# Minibinder design against a bacterial cold shock domain protein

The target is a bacterial cold shock domain-containing protein.

Target sequence: MTHEDREIVDCQGTVKWFDPKKGFGFVVGPDQQDIFIHYSKIIGEGFRVLKDGSAVTYSATLTDKGWHATKVERTDPEEAEIQVVAKRAHARSPRR

Starting binder sequence: DDDDLDATAEEVEEVIMVAGMVFNRNGGDDMPIKEIVDEALDRLKDDPKLRKLVKHVAKKLDDDATADDFFDALVEYEEKAAAKS

Predicted starting complex, target first:
């Protein structure tokens, strides 16, 4: 595969941040590009959320609007289980 | 004031993607609604239906709303659109 084809297939990346309430976030590819992730593109077992800083394998396309993922899979199964528990434990935030 | 804008969940997702990219370029920090809407519209100049969707959702929010409020509204609209499918 080539970068010039505006497509990435099964590349390793790190989740920059993901907001489970909004259902989107970003992964940082090995070239330091930010790649948009919608929750519907997360595959595999478990809740469709990602932990900040966790490792994923992803495919993505580049459009005139930017890089966006076509699929994302967690590569650390422990992350999905821990993230679910942590969310129930961290339900405090400032009032808006 | 009308809810008759007929957008698919996929169209709402694309608006979320465009606005999300603007939000991320701003460092992921919250920002005034006018700023994220103006930047999203600039990115959508070739897509009149998505521009109309952005304006429709933003119209329902106060002038002092933020990007967080805009995303909350978009997510709600996406859920409504998905339920119609």

All structures and effects on binding described here are computational predictions, not laboratory measurements.

## 1. F71R

The edit F71R replaces a phenylalanine in binder helix 4 that rests against target K22 and F24. The variant scores below the parent (the best design so far, here the starting binder) and is dropped. R71 reaches the same residues but brings a positive charge near target K22, while binder D68 sits close to the like-charged target D19. Repulsion may contribute, as may a poorer match to the F24 ring.

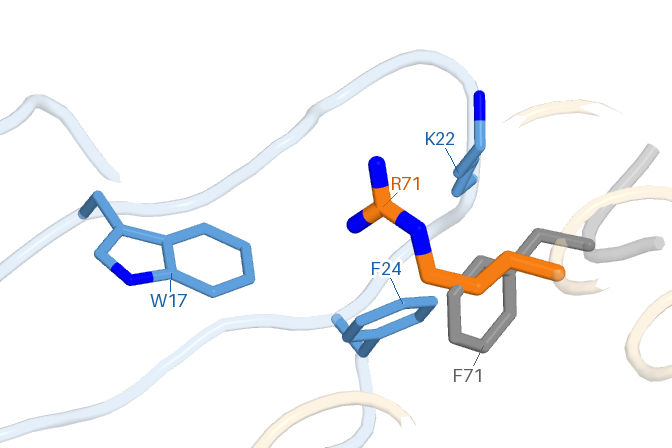
F71R with target W17, K22 and F24; close-ups show the old side chain in gray, the new one in orange and target residues in blue. Each close-up shows one of several predicted models, with close polar atoms joined by dashes; the description keeps to bonds found in a majority of the models.

## 2. F71D

F71D puts an acid in place of the same ring beside target K22 and F24. This edit is predicted to impair binding, so F71 stays. D71 touches both residues without forming a salt bridge to the lysine, and binder E14 loses its bridge to target K65. Since either charge fares poorly, the site probably favors a nonpolar side chain.

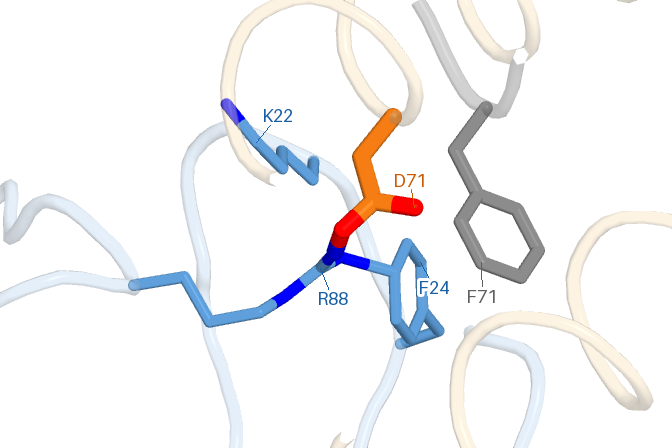
F71D with target K22, F24 and R88.

## 3. V75Y

V75Y enlarges a helix 4 residue that touches target K22. The variant scores level with the parent and is not kept. Y75 hydrogen-bonds to the backbone of target K22 and G23, lies against both, and extends to H38 and Y39. There is evidently room for a ring, but the wider contact brings no predicted gain.

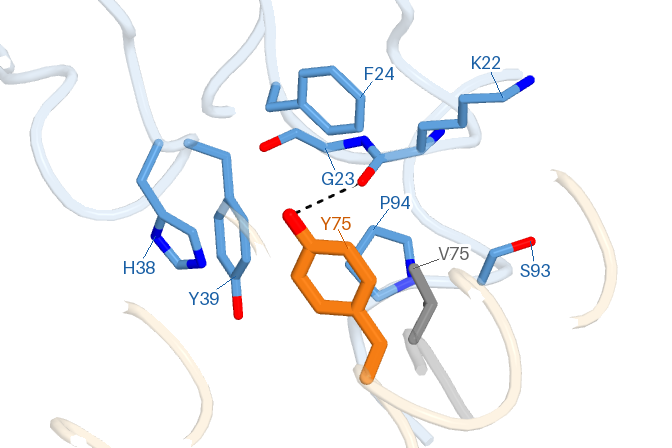
V75Y with target K22, G23, F24, H38, Y39, S93 and P94.

## 4. G20I, M21T and L44D

In binder helix 1, G20 only grazes target F24 and F26, while M21 lies against F26, K65 and G66. L44, in helix 2, also meets target K65. Together, G20I, M21T and L44D are computed to be neutral, and the parent stands.

I20 contacts target W17, F24, F26 and F36, but T21 scarcely reaches F26, and binder F23 comes away from W17. D44 remains against K65. Packing gained at position 20 may offset the losses nearby, though the edits cannot be separated.

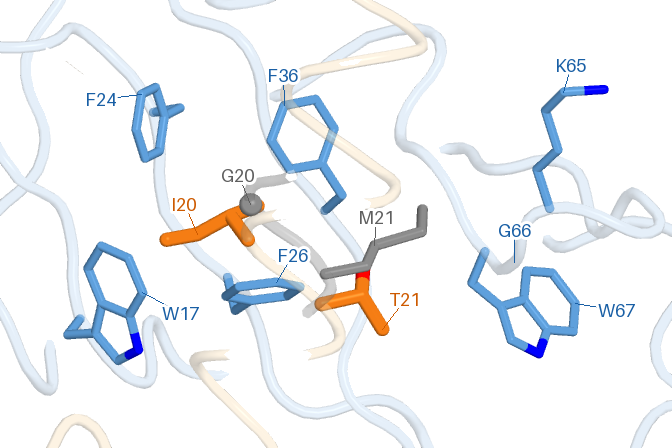
G20I and M21T with target W17, F24, F26, F36, K65, G66 and W67.

## 5. F71L

F71L swaps the ring against target K22 and F24 for a branched aliphatic side chain. The variant outperforms the parent in silico and takes its place. L71 keeps both contacts, and binder L50 now meets target K65, although binder E14 loses its salt bridge there and binder D68 lies near target D19.

Unlike arginine and aspartate, leucine keeps the site nonpolar. It may fit between the lysine's hydrocarbon stem and the F24 ring more comfortably than phenylalanine, but the contacts alone do not explain its advantage.

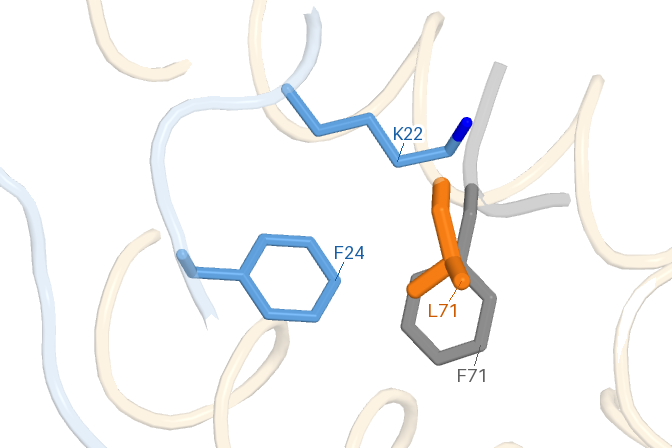
F71L with target K22 and F24.

## 6. D47G

D47G removes a binder loop side chain that forms a salt bridge with target K65. Predicted binding is essentially unchanged, and D47 is retained. G47 has no lasting contact with the target, and binder L50 also leaves K65. The bridge seems to contribute little, as is common for charge pairs exposed to water.

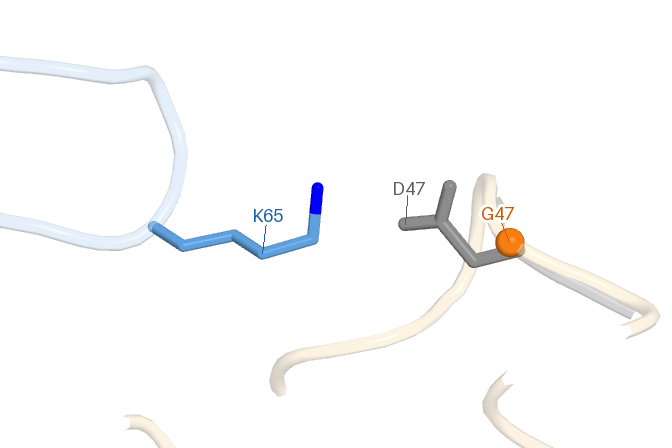
D47G with target K65.

## 7. M21F

M21F changes a helix 1 methionine that, in the current parent, contacts target F26 and G66. The variant is a better predicted binder and becomes the parent. F21 keeps those partners and adds target D34 and F36. A broad, rigid ring probably covers this aromatic surface more fully than flexible methionine does.

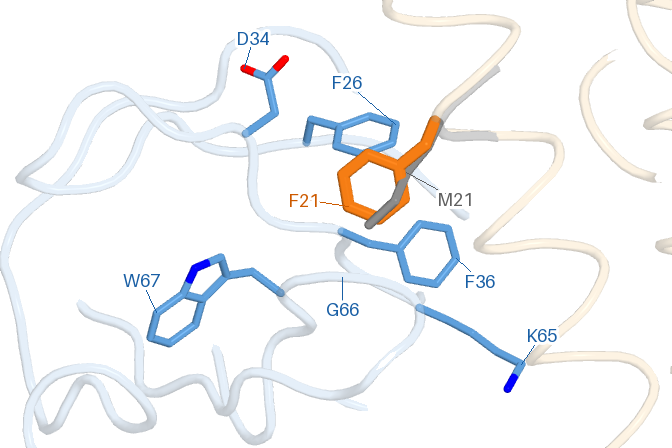
M21F with target F26, D34, F36, K65, G66 and W67.

## 8. F23Q, L50F and L71E

The edits F23Q, L50F and L71E alter binder residues that touch target W17, K65, and the K22 and F24 pair, respectively. The variant scores far below the parent and is discarded. The model cannot place it reliably on the target, so its contacts are unknown. Putting polar groups at two nonpolar contacts is a plausible cause, consistent with F71D, but no single edit can be blamed.

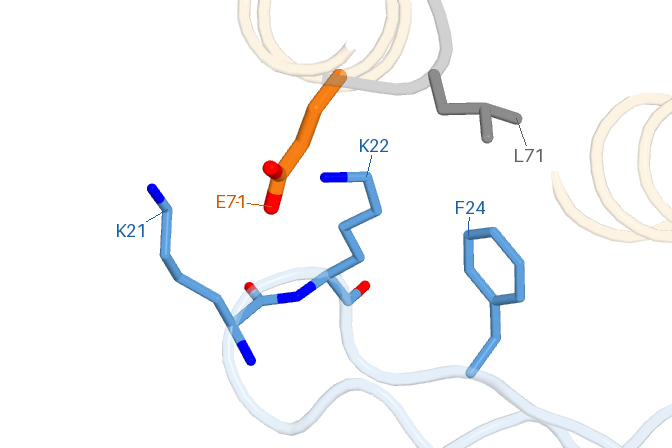
L71E with target K21, K22 and F24, the variant overlaid on the earlier design's pose.

## 9. G20A

G20A adds a methyl group where binder helix 1 just brushes target F24 and F26. The variant performs like the parent in silico and is not carried forward. A20 sits against target F24, F26 and F36, and binder V75 picks up F24. The methyl fits, but may bury too little surface to matter.

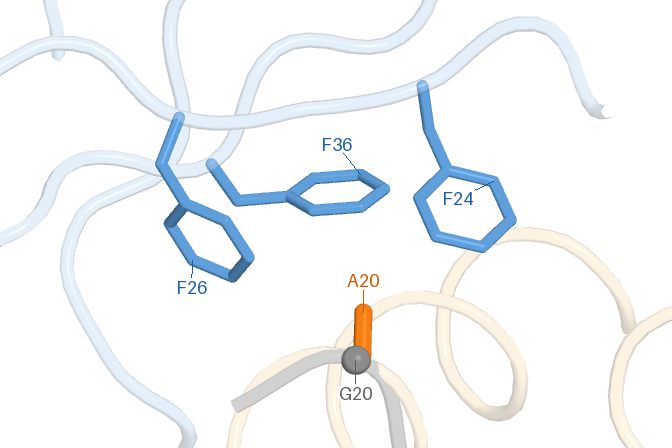
G20A with target F24, F26 and F36.

## 10. D68N

Binder D68, in helix 4, forms a salt bridge with target K22 but also lies near the acidic target D19. Neutralizing it with D68N makes no clear difference to predicted binding, so D68 stays. N68 hydrogen-bonds to K22. Weaker attraction to the lysine may be balanced by relief from repulsion with D19.

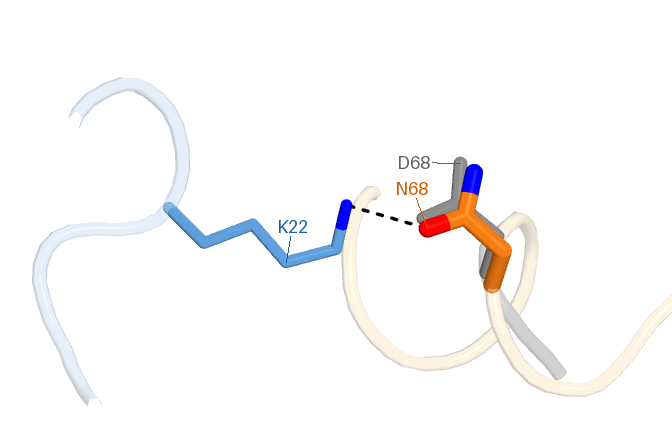
D68N with target K22.

## 11. E14T

E14T shortens a helix 1 glutamate that now lies against target K65 without a salt bridge. The variant scores on a par with the parent, which is retained. T14 also touches K65, suggesting that this contact does not need a negative charge.

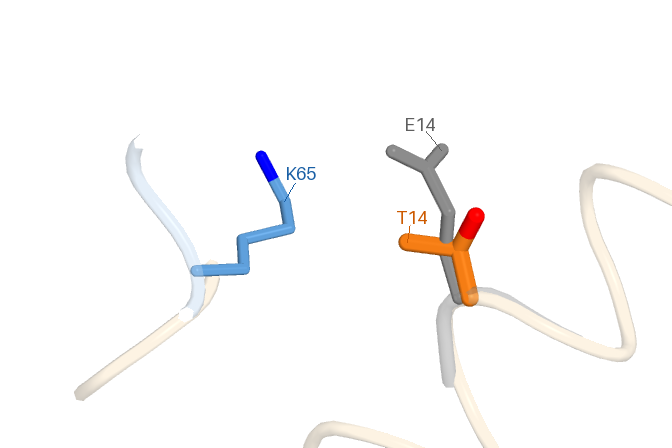
E14T with target K65.

## 12. G20D, F23K and D68N

This variant combines G20D, at the glycine skimming target F24 and F26, with F23K, at the ring against target W17, and D68N, at the acid paired with target K22. The combination is computed to be highly unfavorable and is dropped, with no dependable binding pose to inspect.

D68N is neutral alone, so suspicion falls on the other edits. Both would put charges against the target's aromatic face, where shedding water is likely to be costly.

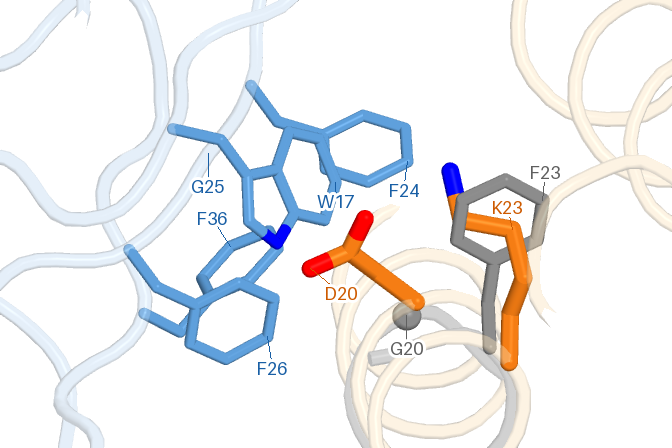
G20D and F23K with target W17, F24, G25, F26 and F36, the variant overlaid on the earlier design's pose.

## 13. E14A

E14A trims the binder glutamate beside target K65 to a methyl group. The edit is computed to be neutral and is not adopted. A14 hardly reaches K65, while binder M17 gains contact with target G66. Together with E14T, this suggests that little depends on the side chain at position 14.

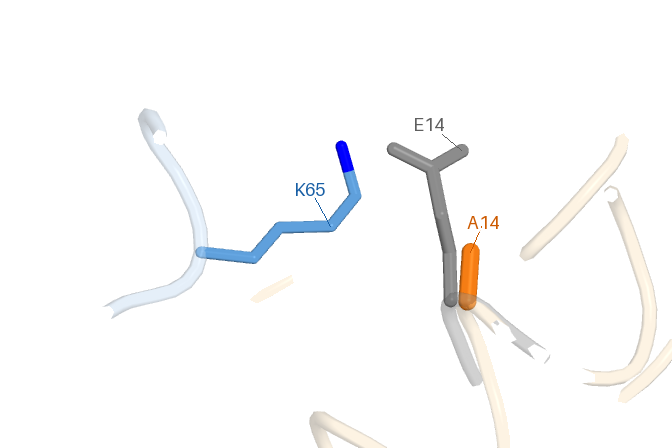
E14A with target K65.

## 14. F21L

F21L replaces the binder ring that spans target F26, D34, F36 and G66. The variant underperforms in silico, so F21 remains. L21 holds only F26, though binder V75 gains target F24. Hydrophobicity alone seems insufficient here: leucine serves well at position 71, but position 21 probably benefits from the reach and flat face of a ring.

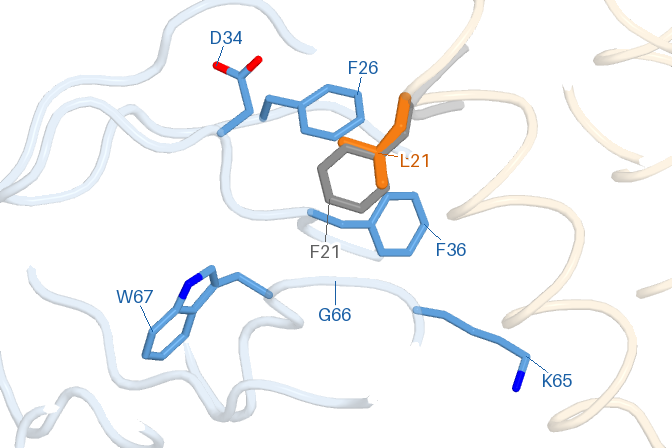
F21L with target F26, D34, F36, K65, G66 and W67.

## 15. I16V, V18D and E78A

In binder helix 1, I16 contacts target F24 and F36, and V18 contacts K65. In helix 4, E78 lies against target H38 and hydrogen-bonds to it. With I16V, V18D and E78A, the variant is a much poorer predicted binder and is set aside.

V16 keeps only F24, and A78 loses hold of the target. Binder E13, F21 and L44 also lose their links to target K41, D34 and K65, respectively. In return, D18 forms a salt bridge with K65, binder R43 hydrogen-bonds to that lysine's backbone, and binder V75 meets F24. These gains apparently cannot offset the losses, though each edit's share is unknown.

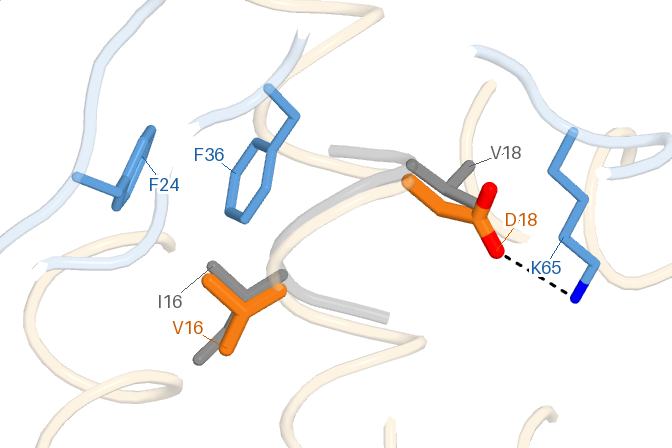
I16V and V18D with target F24, F36 and K65.

## 16. E13K

E13K reverses the charge of a helix 1 residue that rests on target H38 and forms a salt bridge with K41. The variant scores about the same as the parent and is not kept. K13 loses the bridge but still lies against H38, so the charge pair appears dispensable.

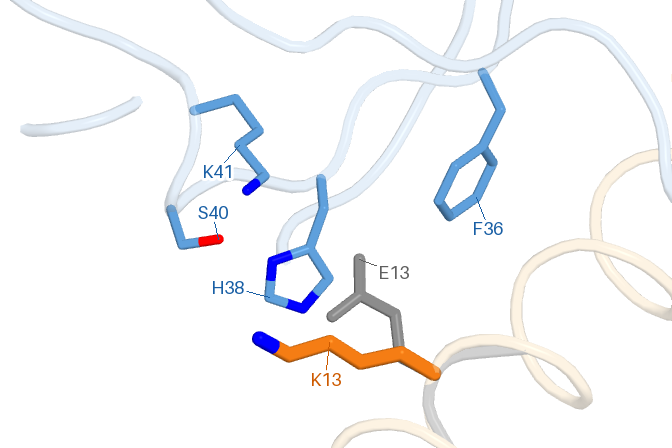
E13K with target F36, H38, S40 and K41.

## 17. E13I, G28R and Y77L

E13I replaces the same glutamate beside target H38 and K41. It comes with G28R in a binder loop and Y77L in helix 4, where neither old residue makes steady contact with the target. The set is predicted to improve binding, and all three edits enter the parent.

I13 keeps the H38 contact without the salt bridge, while R28 and L77 do not engage the target. The contacts leave the gain unexplained; an effect on the binder's own fold is possible.

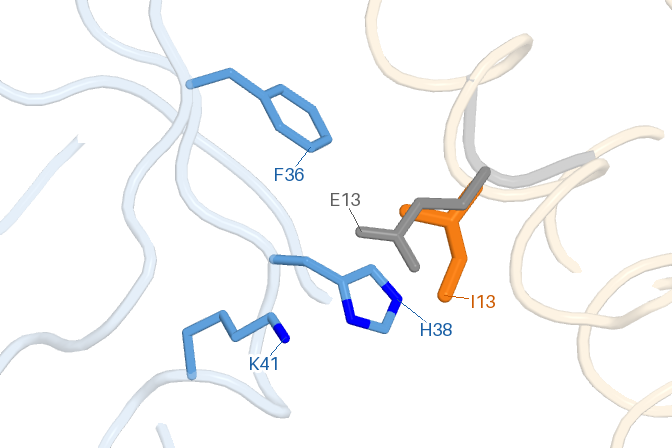
E13I with target F36, H38 and K41.

## 18. I13E, D29K and K49R

I13E restores glutamate at the binder position touching target H38. It is joined by D29K in a loop and K49R in helix 3, neither at a persistent target contact. The variant matches the parent in silico and does not replace it.

E13 keeps H38 and regains the bridge to target K41, K29 pairs with target D19, and R49 makes no steady contact. The added salt bridges bring no net predicted benefit. Isoleucine at 13 may not be essential to the previous gain, although the accompanying edits could mask its loss.

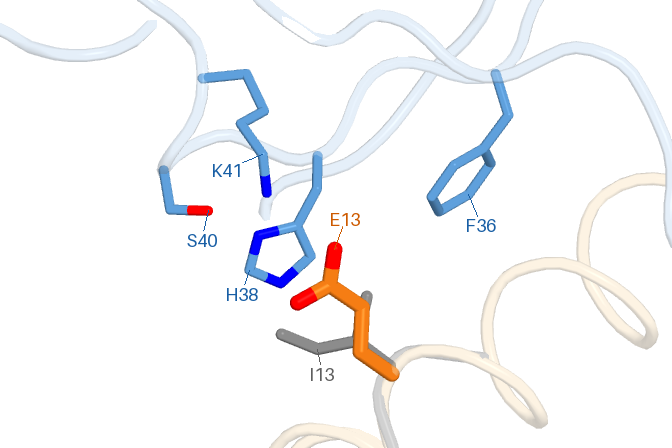
I13E with target F36, H38, S40 and K41.

## The final design

The best design is variant 17, carrying E13I, M21F, G28R, F71L and Y77L. It scores far above the starting binder, and its interface is predicted with confidence.

Final binder sequence: DDDDLDATAEEVIEVIMVAGFVFNRNGRDDMPIKEIVDEALDRLKDDPKLRKLVKHVAKKLDDDATADDFLDALVELEEKAAAKS

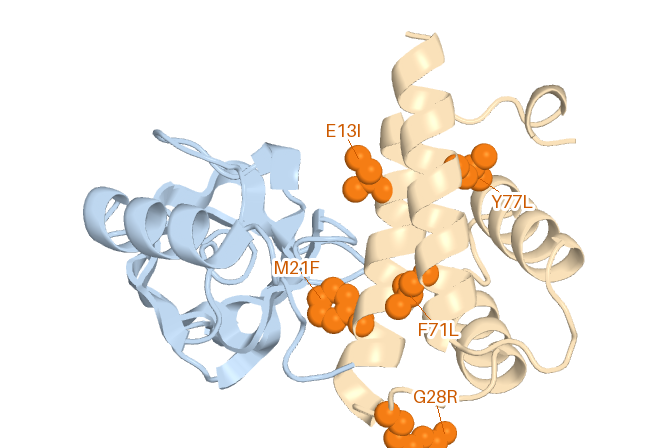
The whole final complex, with the target in pale blue, the binder in pale orange and side chains that differ from the start as orange spheres.

## What the target wants from a binder

The predictions favor nonpolar cover for the target's aromatic strand residues W17, F24, F26 and F36. Binder helix 1 supplies most of it, with I16 on F24 and F36, M17 on F36, K65 and H68, and F23 on W17. Position 21 does best with phenylalanine, which reaches across F26, D34, F36 and G66. Binder N24 adds hydrogen bonds to target K16, W17 and D34, though it is never varied.

In binder helix 4, position 71 favors leucine against target K22 and F24, ahead of phenylalanine, arginine and aspartate. Binder V75 also rests on K22, with D68 and D72 forming salt bridges to it.

The margins are more permissive in the models. Binder positions 13, 14, 47, 68 and 75 accept the single edits tried, and position 20 accepts alanine. Salt bridges to target K41 and K65 show little predicted value.

The predictions argue against a charge at binder position 71 or replacing F21 with leucine. More tentatively, because the evidence comes from combined edits, they argue against a charge at 20, polar replacements for F23, and giving up the contacts of I16 and E78 while adding an acid at 18.